# Fitting a minibinder to a bacterial 3-hydroxyacyl-CoA dehydrogenase

The site on this bacterial 3-hydroxyacyl-CoA dehydrogenase poses a problem of mixed chemistry. Its strands and neighbouring helices display alanine, valine and leucine close to arginine and glutamate. A binder has to cover the nonpolar surface while leaving the charged groups with a partner or access to water.

Target sequence, which may be one domain of the enzyme: MSMNNHATAVVSPIESWQPSPQPTRPRHLRLVCTEPDPPQPVDQRWIERLTQSVVEVLAGHRAATTLVGSVSPVVFQALRSPSPDSRLSGGKVLSVRAQPLGTDSIEVAAVVGCPQRTRAVALRLHRRHGRWRCVCVLVL

Starting minibinder, 90 residues: MSEFNRELESLARFFERVIELALGLDPDPDLSEKDKKKMRREVKEALEELRNATSPEEAQEAIQRLKRIISRYLKDGRVAILFFDFDEEQ

Co-folded model of the target and the binder:
Amino acid sequence: MSMNNHATAVVSPIESWQPSPQPTRPRHLRLVCTEPDPPQPVDQRWIERLTQSVVEVLAGHRAATTLVGSVSPVVFQALRSPSPDSRLSGGKVLSVRAQPLGTDSIEVAAVVGCPQRTRAVALRLHRRHGRWRCVCVLVL
Amino acid sequence: MSEFNRELESLARFFERVIELALGLDPDPDLSEKDKKKMRREVKEALEELRNATSPEEAQEAIQRLKRIISRYLKDGRVAILFFDFDEEQ
């Protein structure tokens, strides 16, 4: 008989959220010392939110029009299809891994928890005219 | 290496990574380890066809072969949305 009675009941302290004075940029900042910026990672939260939104559209729970600026015209037309996939309903992005390919492309691999099973979702993003857009979606 | 070939290599790596991720999530309890191994072999062959394609038509044929492999082995995951723009935006 195996017993697992190590339940850790931790009440996370609620952070005292107060605005705090943030250091202002001093006038002696190193404006003239311009090391090249490191390759800018695309905002991880934006990728997670985009992935979640795509899953919701495919499940029929979000209008495709909310993605107009975030997907290519080809992907947009596919997302407007009247075939919602109920197997994606309630899907939640659990993790994403974004891998840049040069300066203008990103591969996104996501794990999405759906009620019946966990699924792989992949996006391909291209930067065009200074904006990132999803140009490919794969759901397995 | 042409931009076309670079795009095909990029697509093949993309598909390979996503399919391996999907298989690691155990997508079908009835999919045996023998069938996973067989699926991996068929995927590798389709991706090699994709990498070696010399025209958009050949690339599309390789992608359709890949979609058939996915549909055959991942029955619960029949939603596969592959939308590619072969336009030269790069």

All structures and effects described here come from modelling, and none has been checked by experiment.

The binder begins with its first helix lying across the target's strands. Each mutant is compared with the parent sequence, meaning the best design so far, which at first is the starting one.

## E88→Q

E88→Q is predicted to leave binding essentially unchanged. Binder E88, in the C-terminal loop, has no stable partner, and the neutral glutamine only grazes target H126 and R128. The pose shifts and binder F84 loses target C136, at no evident net cost. The parent sequence stays.

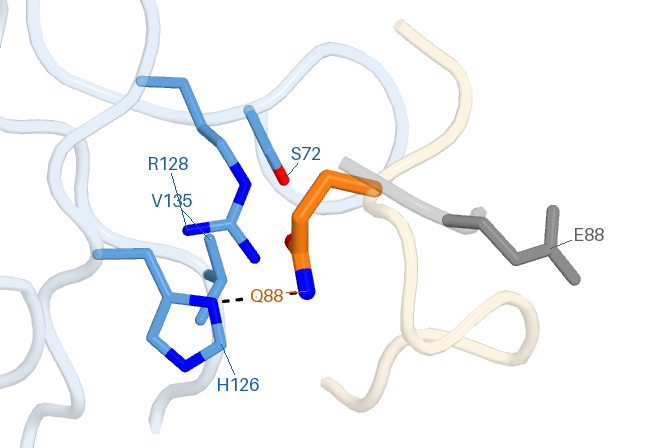
E88→Q near target H126 and R128, with the old binder overlaid on the new pose; the old side chain is gray, the new one orange and target residues blue. Throughout, dashed lines are the polar contacts of just the one model drawn; the text counts only contacts that most of the models share.

## E7→R, L11→G and F14→P

Together, E7→R, L11→G and F14→P are predicted to weaken binding. All lie in the first helix. Binder E7 trades its salt bridge with target R124 for one from arginine to target D104, plus a backbone hydrogen bond to R124. Position 11 only skims R124 either way. Binder F14 covers target E107, A122, L123 and R124, whereas proline retains only E107.

The shifted pose gains backbone bonds to target V139 and L140 but loses hydrogen bonds elsewhere. Lost nonpolar contact and two helix-destabilizing residues could both contribute, and the mutant is dropped.

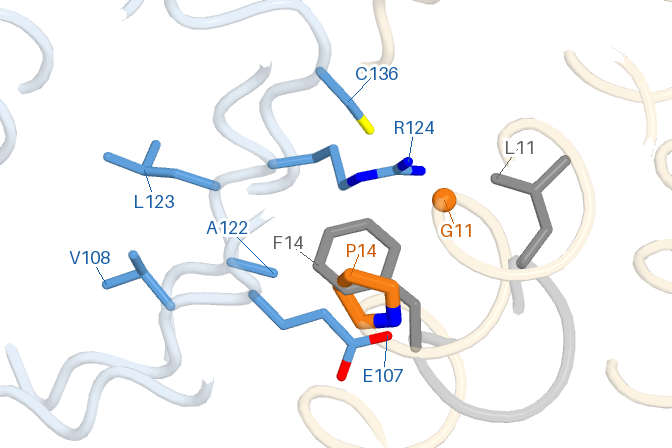
F14→P and L11→G, with target E107, A122, L123 and R124.

## D87→E

Predicted binding holds steady with D87→E. This binder loop position keeps its charge and gains a methylene, but neither side chain settles against the target. The change is not kept.

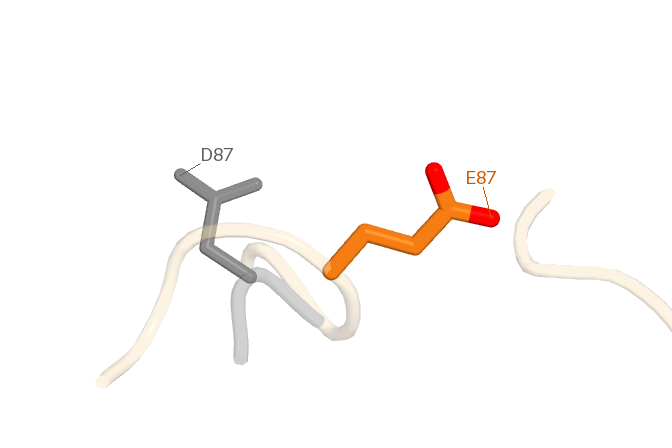
D87→E, with no target residue close enough to draw.

## L82→F

L82→F makes little difference to predicted binding. Binder L82, on the short strand, rests against target L138, while phenylalanine just brushes target V137 in a shifted pose. Binder V79 picks up L138 and binder F84 loses target C136. Contacts seem to be redistributed without gain, so the parent sequence stands.

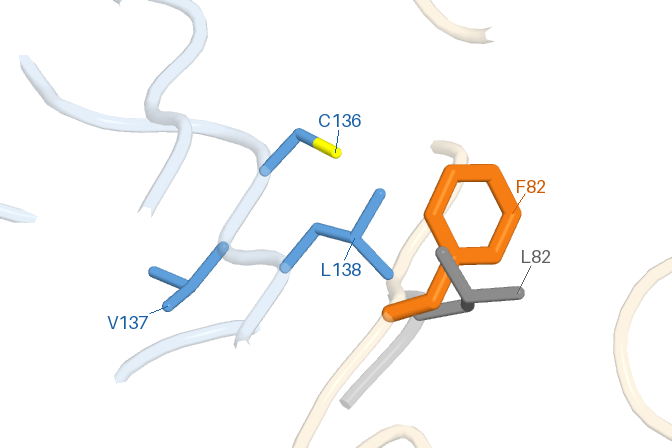
L82→F beside target C136, V137 and L138.

## I19→A, L25→D and E89→W

The mutant carrying I19→A, L25→D and E89→W is predicted to bind far more weakly, and it is discarded. It cannot be placed reliably on the target, so only the old contacts offer clues. Binder I19 and E89 are marginal to the interface, near target L140 and R128 respectively, but binder L25 lies against target T118, R119 and A120. Putting a carboxylate in that leucine's place may be costly, although the changes are not separated.

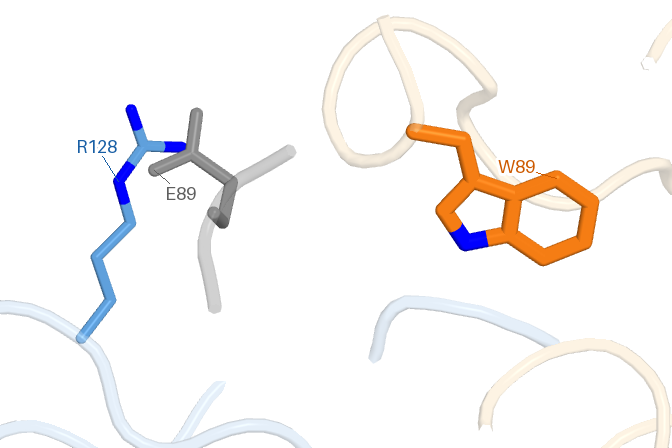
E89→W near target R128, with the mutant overlaid on the earlier design's pose.

## E7→K, F14→I and V18→F

A large loss of binding is predicted for E7→K, F14→I and V18→F. Binder K7 finds no replacement for the salt bridge to target R124. Binder I14 touches target R124 and L138 but gives up the phenylalanine's contacts with E107, A122 and L123. At binder position 18, valine meets target A122, while phenylalanine spreads over A120 to A122 and L138 to L140.

The pose moves, and binder P27 loses its backbone bond to target R117. The bulky ring may prop the helix out of position, though any of the changes could be responsible. None is retained.

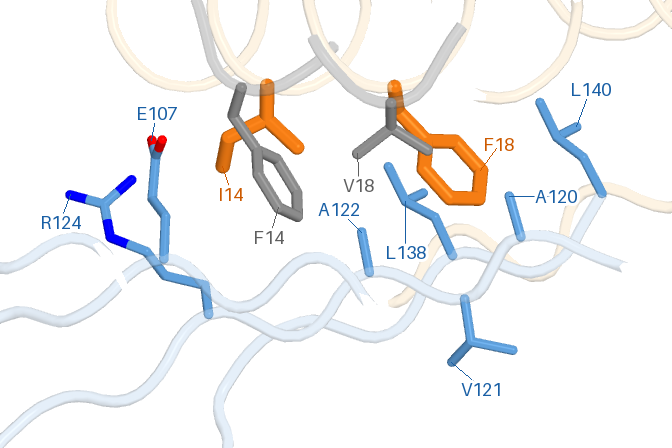
V18→F and F14→I, with target A120, A122, R124, L138 and L140.

## Q90→S

Q90→S has no appreciable effect on predicted binding. The binder's last residue has no lasting target contact as either glutamine or serine. Elsewhere, binder V79 gains target L138 while binder F84 leaves target C136. The parent sequence remains.

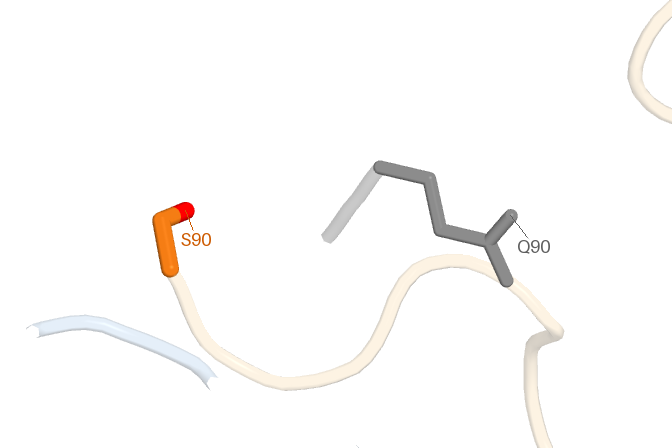
Q90→S, with the old binder overlaid on the new pose and no target residue near enough to draw.

## L21→I, P27→K and E89→D

Combining L21→I, P27→K and E89→D is predicted to weaken binding. Binder L21 sits on target A120, whereas isoleucine, branched closer to the backbone, only grazes A109 and A120. Binder K27 lacks the backbone hydrogen bond that proline makes to target R117, and binder D89 loses a faint contact with target R128.

As the pose shifts, binder L25 also leaves target R119 and binder F84 leaves target C136. The end of the first helix seems to loosen, and the mutant is set aside.

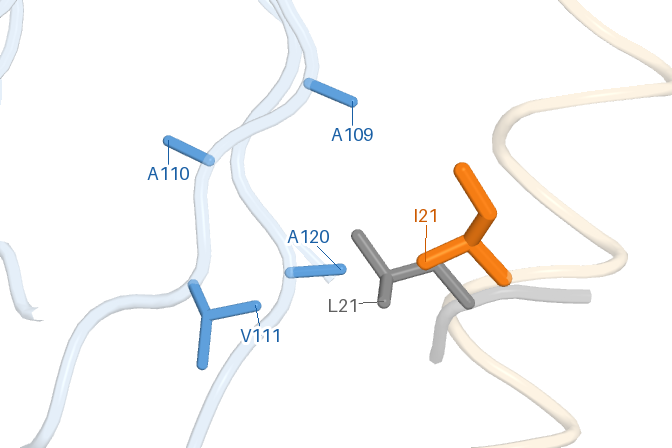
L21→I beside target A109, V111 and A120.

## V18→G

V18→G is predicted to strengthen binding. In the first helix, binder V18 presses on target A122, while glycine makes only light contact with target A120, A122, L138 and L140. The pose adjusts so that binder F14 gains target L138 and binder L21 gains target A109, although binder D76 loses its salt bridge to target R117 and binder F84 leaves target C136.

Glycine usually destabilizes a helix, but removing this side chain plausibly lets the helix settle closer to the strands, to its neighbours' benefit. That reading also fits the poor prediction for the mutant containing F18. This mutant becomes the parent sequence.

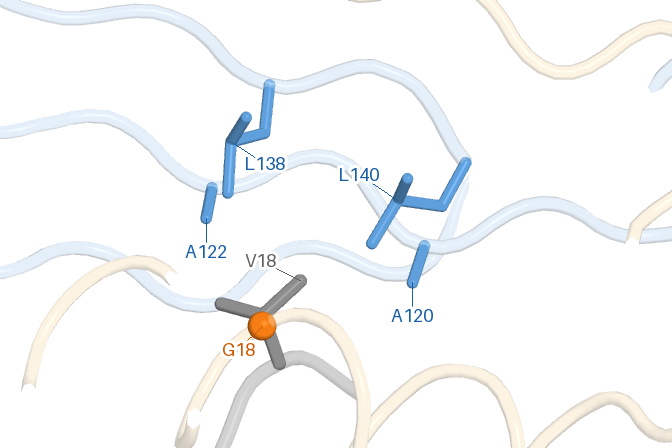
V18→G facing target A120, A122, L138 and L140.

## F14→K

With F14→K, predicted binding weakens sharply, and the complex has no dependable modelled arrangement. In the parent sequence, binder F14 covers target A122 to R124 and C136 to L138. Lysine would bring a positive charge onto this largely nonpolar patch, next to an arginine, which probably explains the loss. Phenylalanine stays.

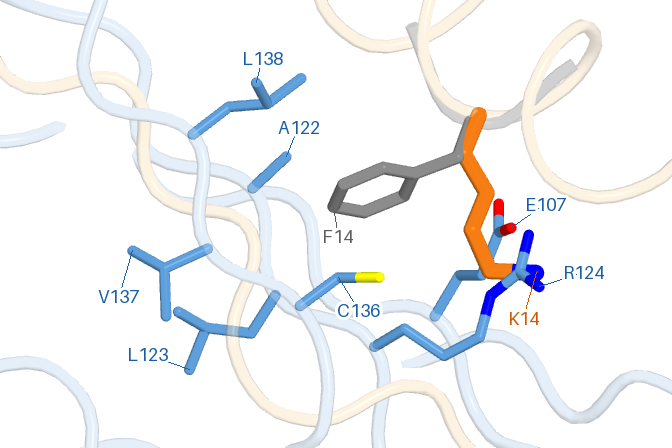
F14→K with target A122, R124, C136 and L138, the mutant overlaid on the earlier design's pose.

## L82→I

The L82→I mutant is predicted to bind about as well as the parent sequence. Binder L82 now rests against target V75, and isoleucine meets target L138 instead. One nonpolar contact apparently substitutes for another, and the change is not adopted.

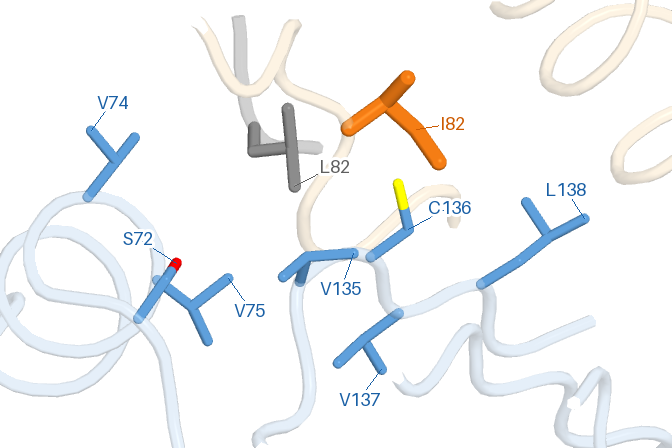
L82→I among target V75, V137 and L138.

## F83→Y

Adding a hydroxyl through F83→Y leaves predicted binding much as it is. Binder F83, in the loop after the strand, only skims target V74. Tyrosine also skims target V135 and C136 but forms no hydrogen bond with the target. The parent sequence is kept.

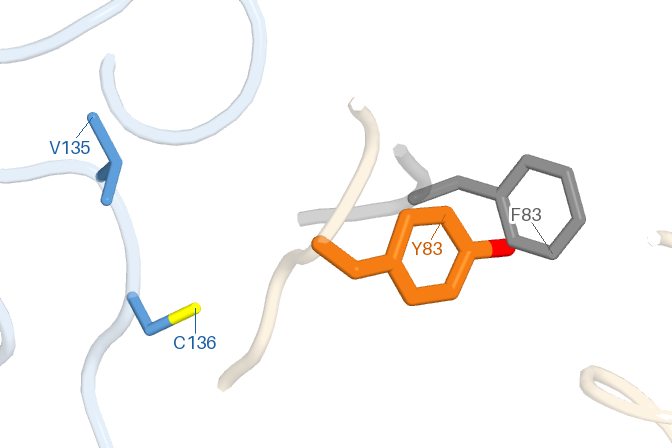
F83→Y next to target V135 and C136.

## F14→L, R78→P and L82→F

F14→L, R78→P and L82→F together are predicted to strengthen binding greatly. Binder L14 keeps the ring's contacts with target A122, L123, C136 and L138, releasing R124 and V137. Binder R78 sits close to target R87, a like charge. Proline removes that likely repulsion and lightly touches target R87, V139 and L140.

At binder position 82, leucine meets target V75, whereas phenylalanine nestles among target L58, V75, A78, L79 and V137 and forms a backbone hydrogen bond with V137, as paired strands do. Elsewhere, binder R13, R17 and L21 gain target E107, Q99 and V111 respectively, while binder L74 loosens from target L140.

No single change can take the credit. L82→F alone is neutral in the starting design, so the ring's new fit probably depends on the accompanying changes, on G18, or on both. All three enter the parent sequence.

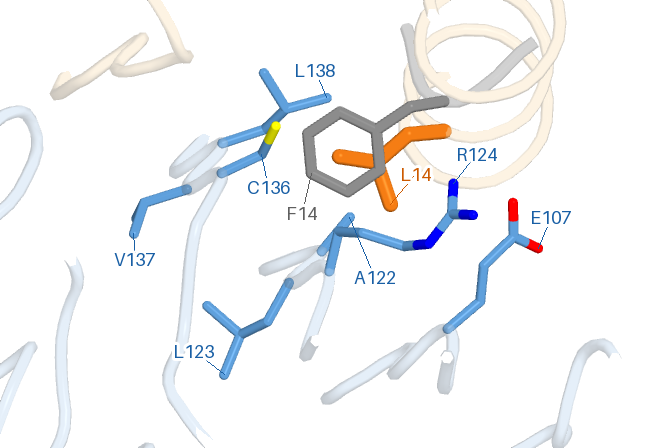
F14→L against target A122, L123, C136 and L138.

## L74→M

No real change in binding is predicted for L74→M. Both side chains at this binder loop position make only glancing contact with target R117 and L140. Binder P27 loses its contact with R117 without evident penalty. Leucine is retained.

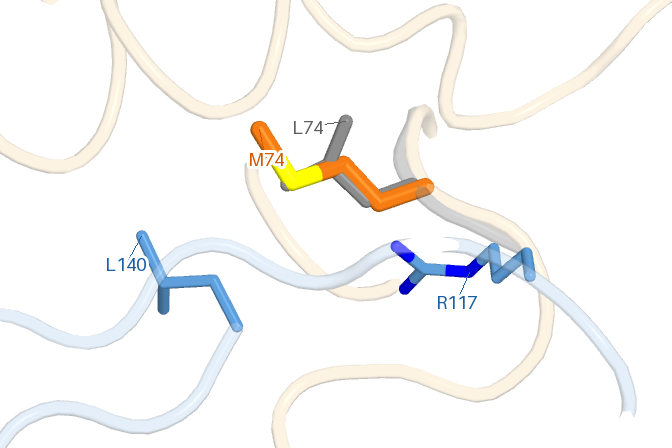
L74→M near target R117 and L140.

## L14→H

L14→H is predicted to weaken binding. Binder H14 keeps target A122, L123 and C136 and adds a hydrogen bond to target E107, but loses the leucine's contact with target L138. Binder R13 and R17 give up their interactions with E107, and binder K75 loses a backbone bond to target R117.

New salt bridges from binder D76 to target R117 and R119 do not make up the difference. As with lysine, a polar group seems poorly suited to this patch, so L14 stays.

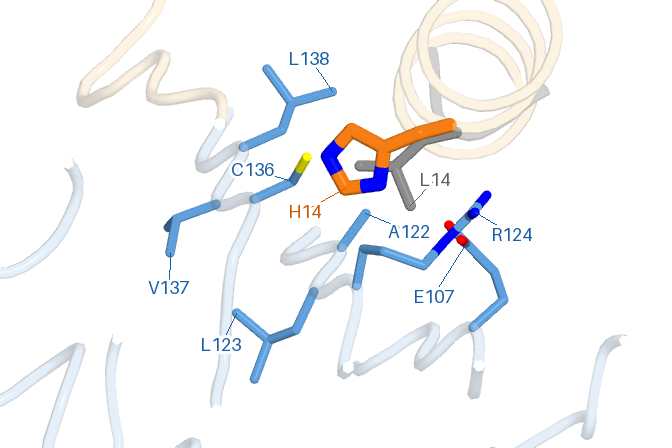
L14→H with target E107, A122, C136 and L138.

## F84→P

Binding is predicted to be about the same after F84→P. Proline preserves this binder loop position's contact with target C136, suggesting that an aromatic ring is unnecessary here. Binder R17 loses its hydrogen bond to target Q99, and the change is not carried forward.

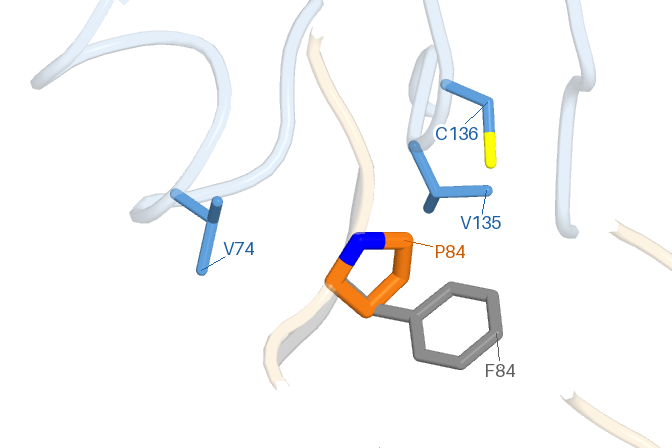
F84→P near target V74, V135 and C136.

## L74→M, A80→K and F83→P

Weaker binding is predicted when L74→M, A80→K and F83→P are combined. Binder M74 drifts out of its light contact with the target, and binder P83 only brushes target V74 and C136, where phenylalanine lies firmly against C136. On the binder strand, A80 fits against target L58 and V139. Lysine keeps L58 and the backbone bond to V139 but loses the close packing with V139.

Binder V79 also leaves target R87 and R119, and binder D76 swaps its backbone bond to R119 for a salt bridge. Since L74→M is neutral alone, suspicion falls on the other changes. The parent sequence stands.

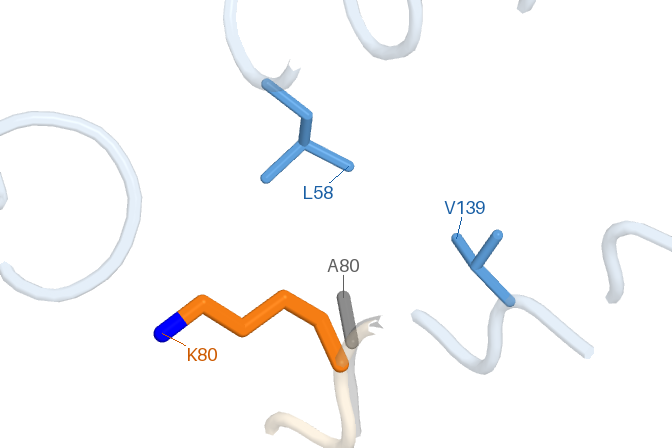
A80→K beside target L58 and V139.

## R17→T, D76→A and I81→G

R17→T, D76→A and I81→G are together predicted to weaken binding severely. Binder R17 forms a salt bridge with target E107 and a hydrogen bond with target Q99, whereas the shorter, neutral threonine touches and hydrogen-bonds to E107 alone. Binder A76 keeps the aspartate's backbone bond to target R87 but not the one to R119. Binder I81 lies against target L138, which glycine hardly reaches.

In the shifted pose, binder V79 loses target R87, L88 and R119. Helix, loop and strand are all disturbed at once, so the loss cannot be assigned to one change. The mutant is rejected.

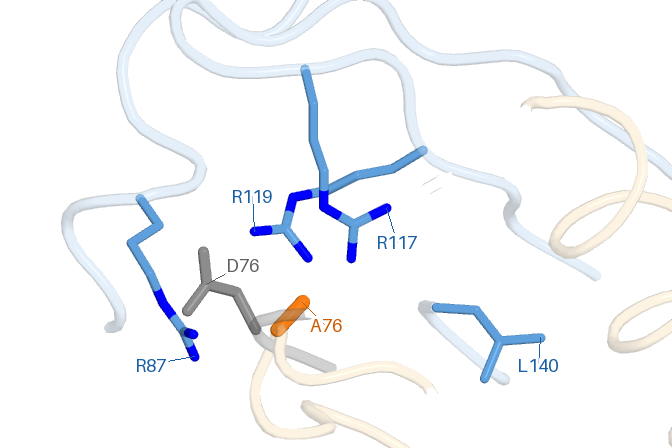
D76→A with target R87, R117, R119 and L140.

## A80→K

On its own, A80→K is predicted to weaken binding. Binder K80 still touches target L58 but loses both the packing and the backbone hydrogen bond that alanine makes with target V139. Binder L14 also loses target L138, and binder V79 loses target R87.

The long, charged side chain probably fits poorly here and unsettles the strand pairing. This change could be enough to explain the earlier triple mutant containing it. Alanine stays.

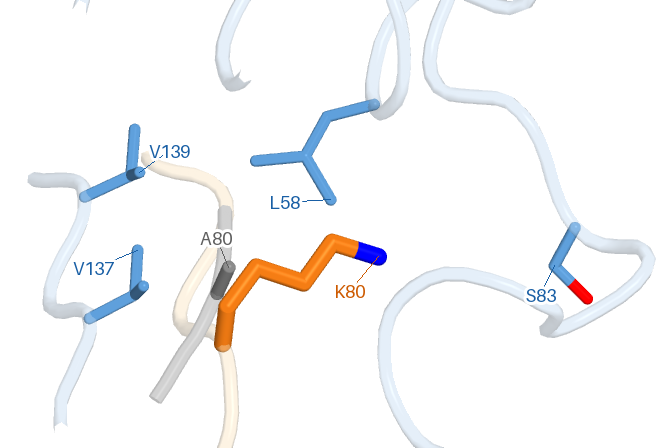
A80→K among target L58, V137 and V139.

## What the predictions favor at this site

The best design carries F14→L, V18→G, R78→P and L82→F. It has a confidently modelled interface and is predicted to bind far more strongly than the starting design.

Final sequence: MSEFNRELESLARLFERGIELALGLDPDPDLSEKDKKKMRREVKEALEELRNATSPEEAQEAIQRLKRIISRYLKDGPVAIFFFDFDEEQ

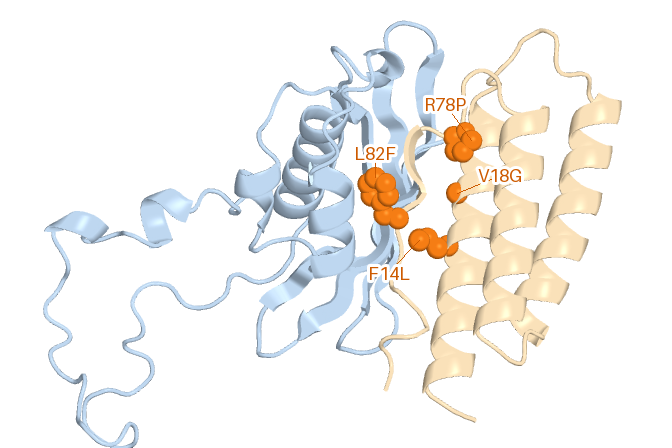
The final complex, with the target in pale blue, the binder in pale orange and the side chains that differ from the start as orange spheres.

The predictions favor a first helix that lies close against the target's strands. Binder position 14 suits a hydrophobic side chain, leucine or phenylalanine, over target A122, L123, C136 and L138, and position 18 does best with glycine. Binder F15, L21, A22 and L25 extend the nonpolar cover to target A109, V111, A120 and L140. Polar contacts border it, with binder R17 reaching target Q99 and E107, and binder S10 reaching target R124.

They also favor a short binder strand, V79 to F82, paired through its backbone with target V137 and V139. It is best served by a small residue at 80, with nonpolar side chains at 79 and 81 and, in this setting, phenylalanine at 82 reaching toward the target's helices. The preceding binder loop makes backbone hydrogen bonds to target R87, R117 and R119, with an uncharged proline at binder position 78.

The clearest things to avoid are lysine or histidine at binder position 14 and lysine at 80. Bulk at 18, an acid at 25, a positive charge at 78 and removal of the side chain at 81 also look unfavorable, though that evidence comes from combined changes. Single changes at binder positions 74, 83 and 84, or in the C-terminal tail, make little predicted difference.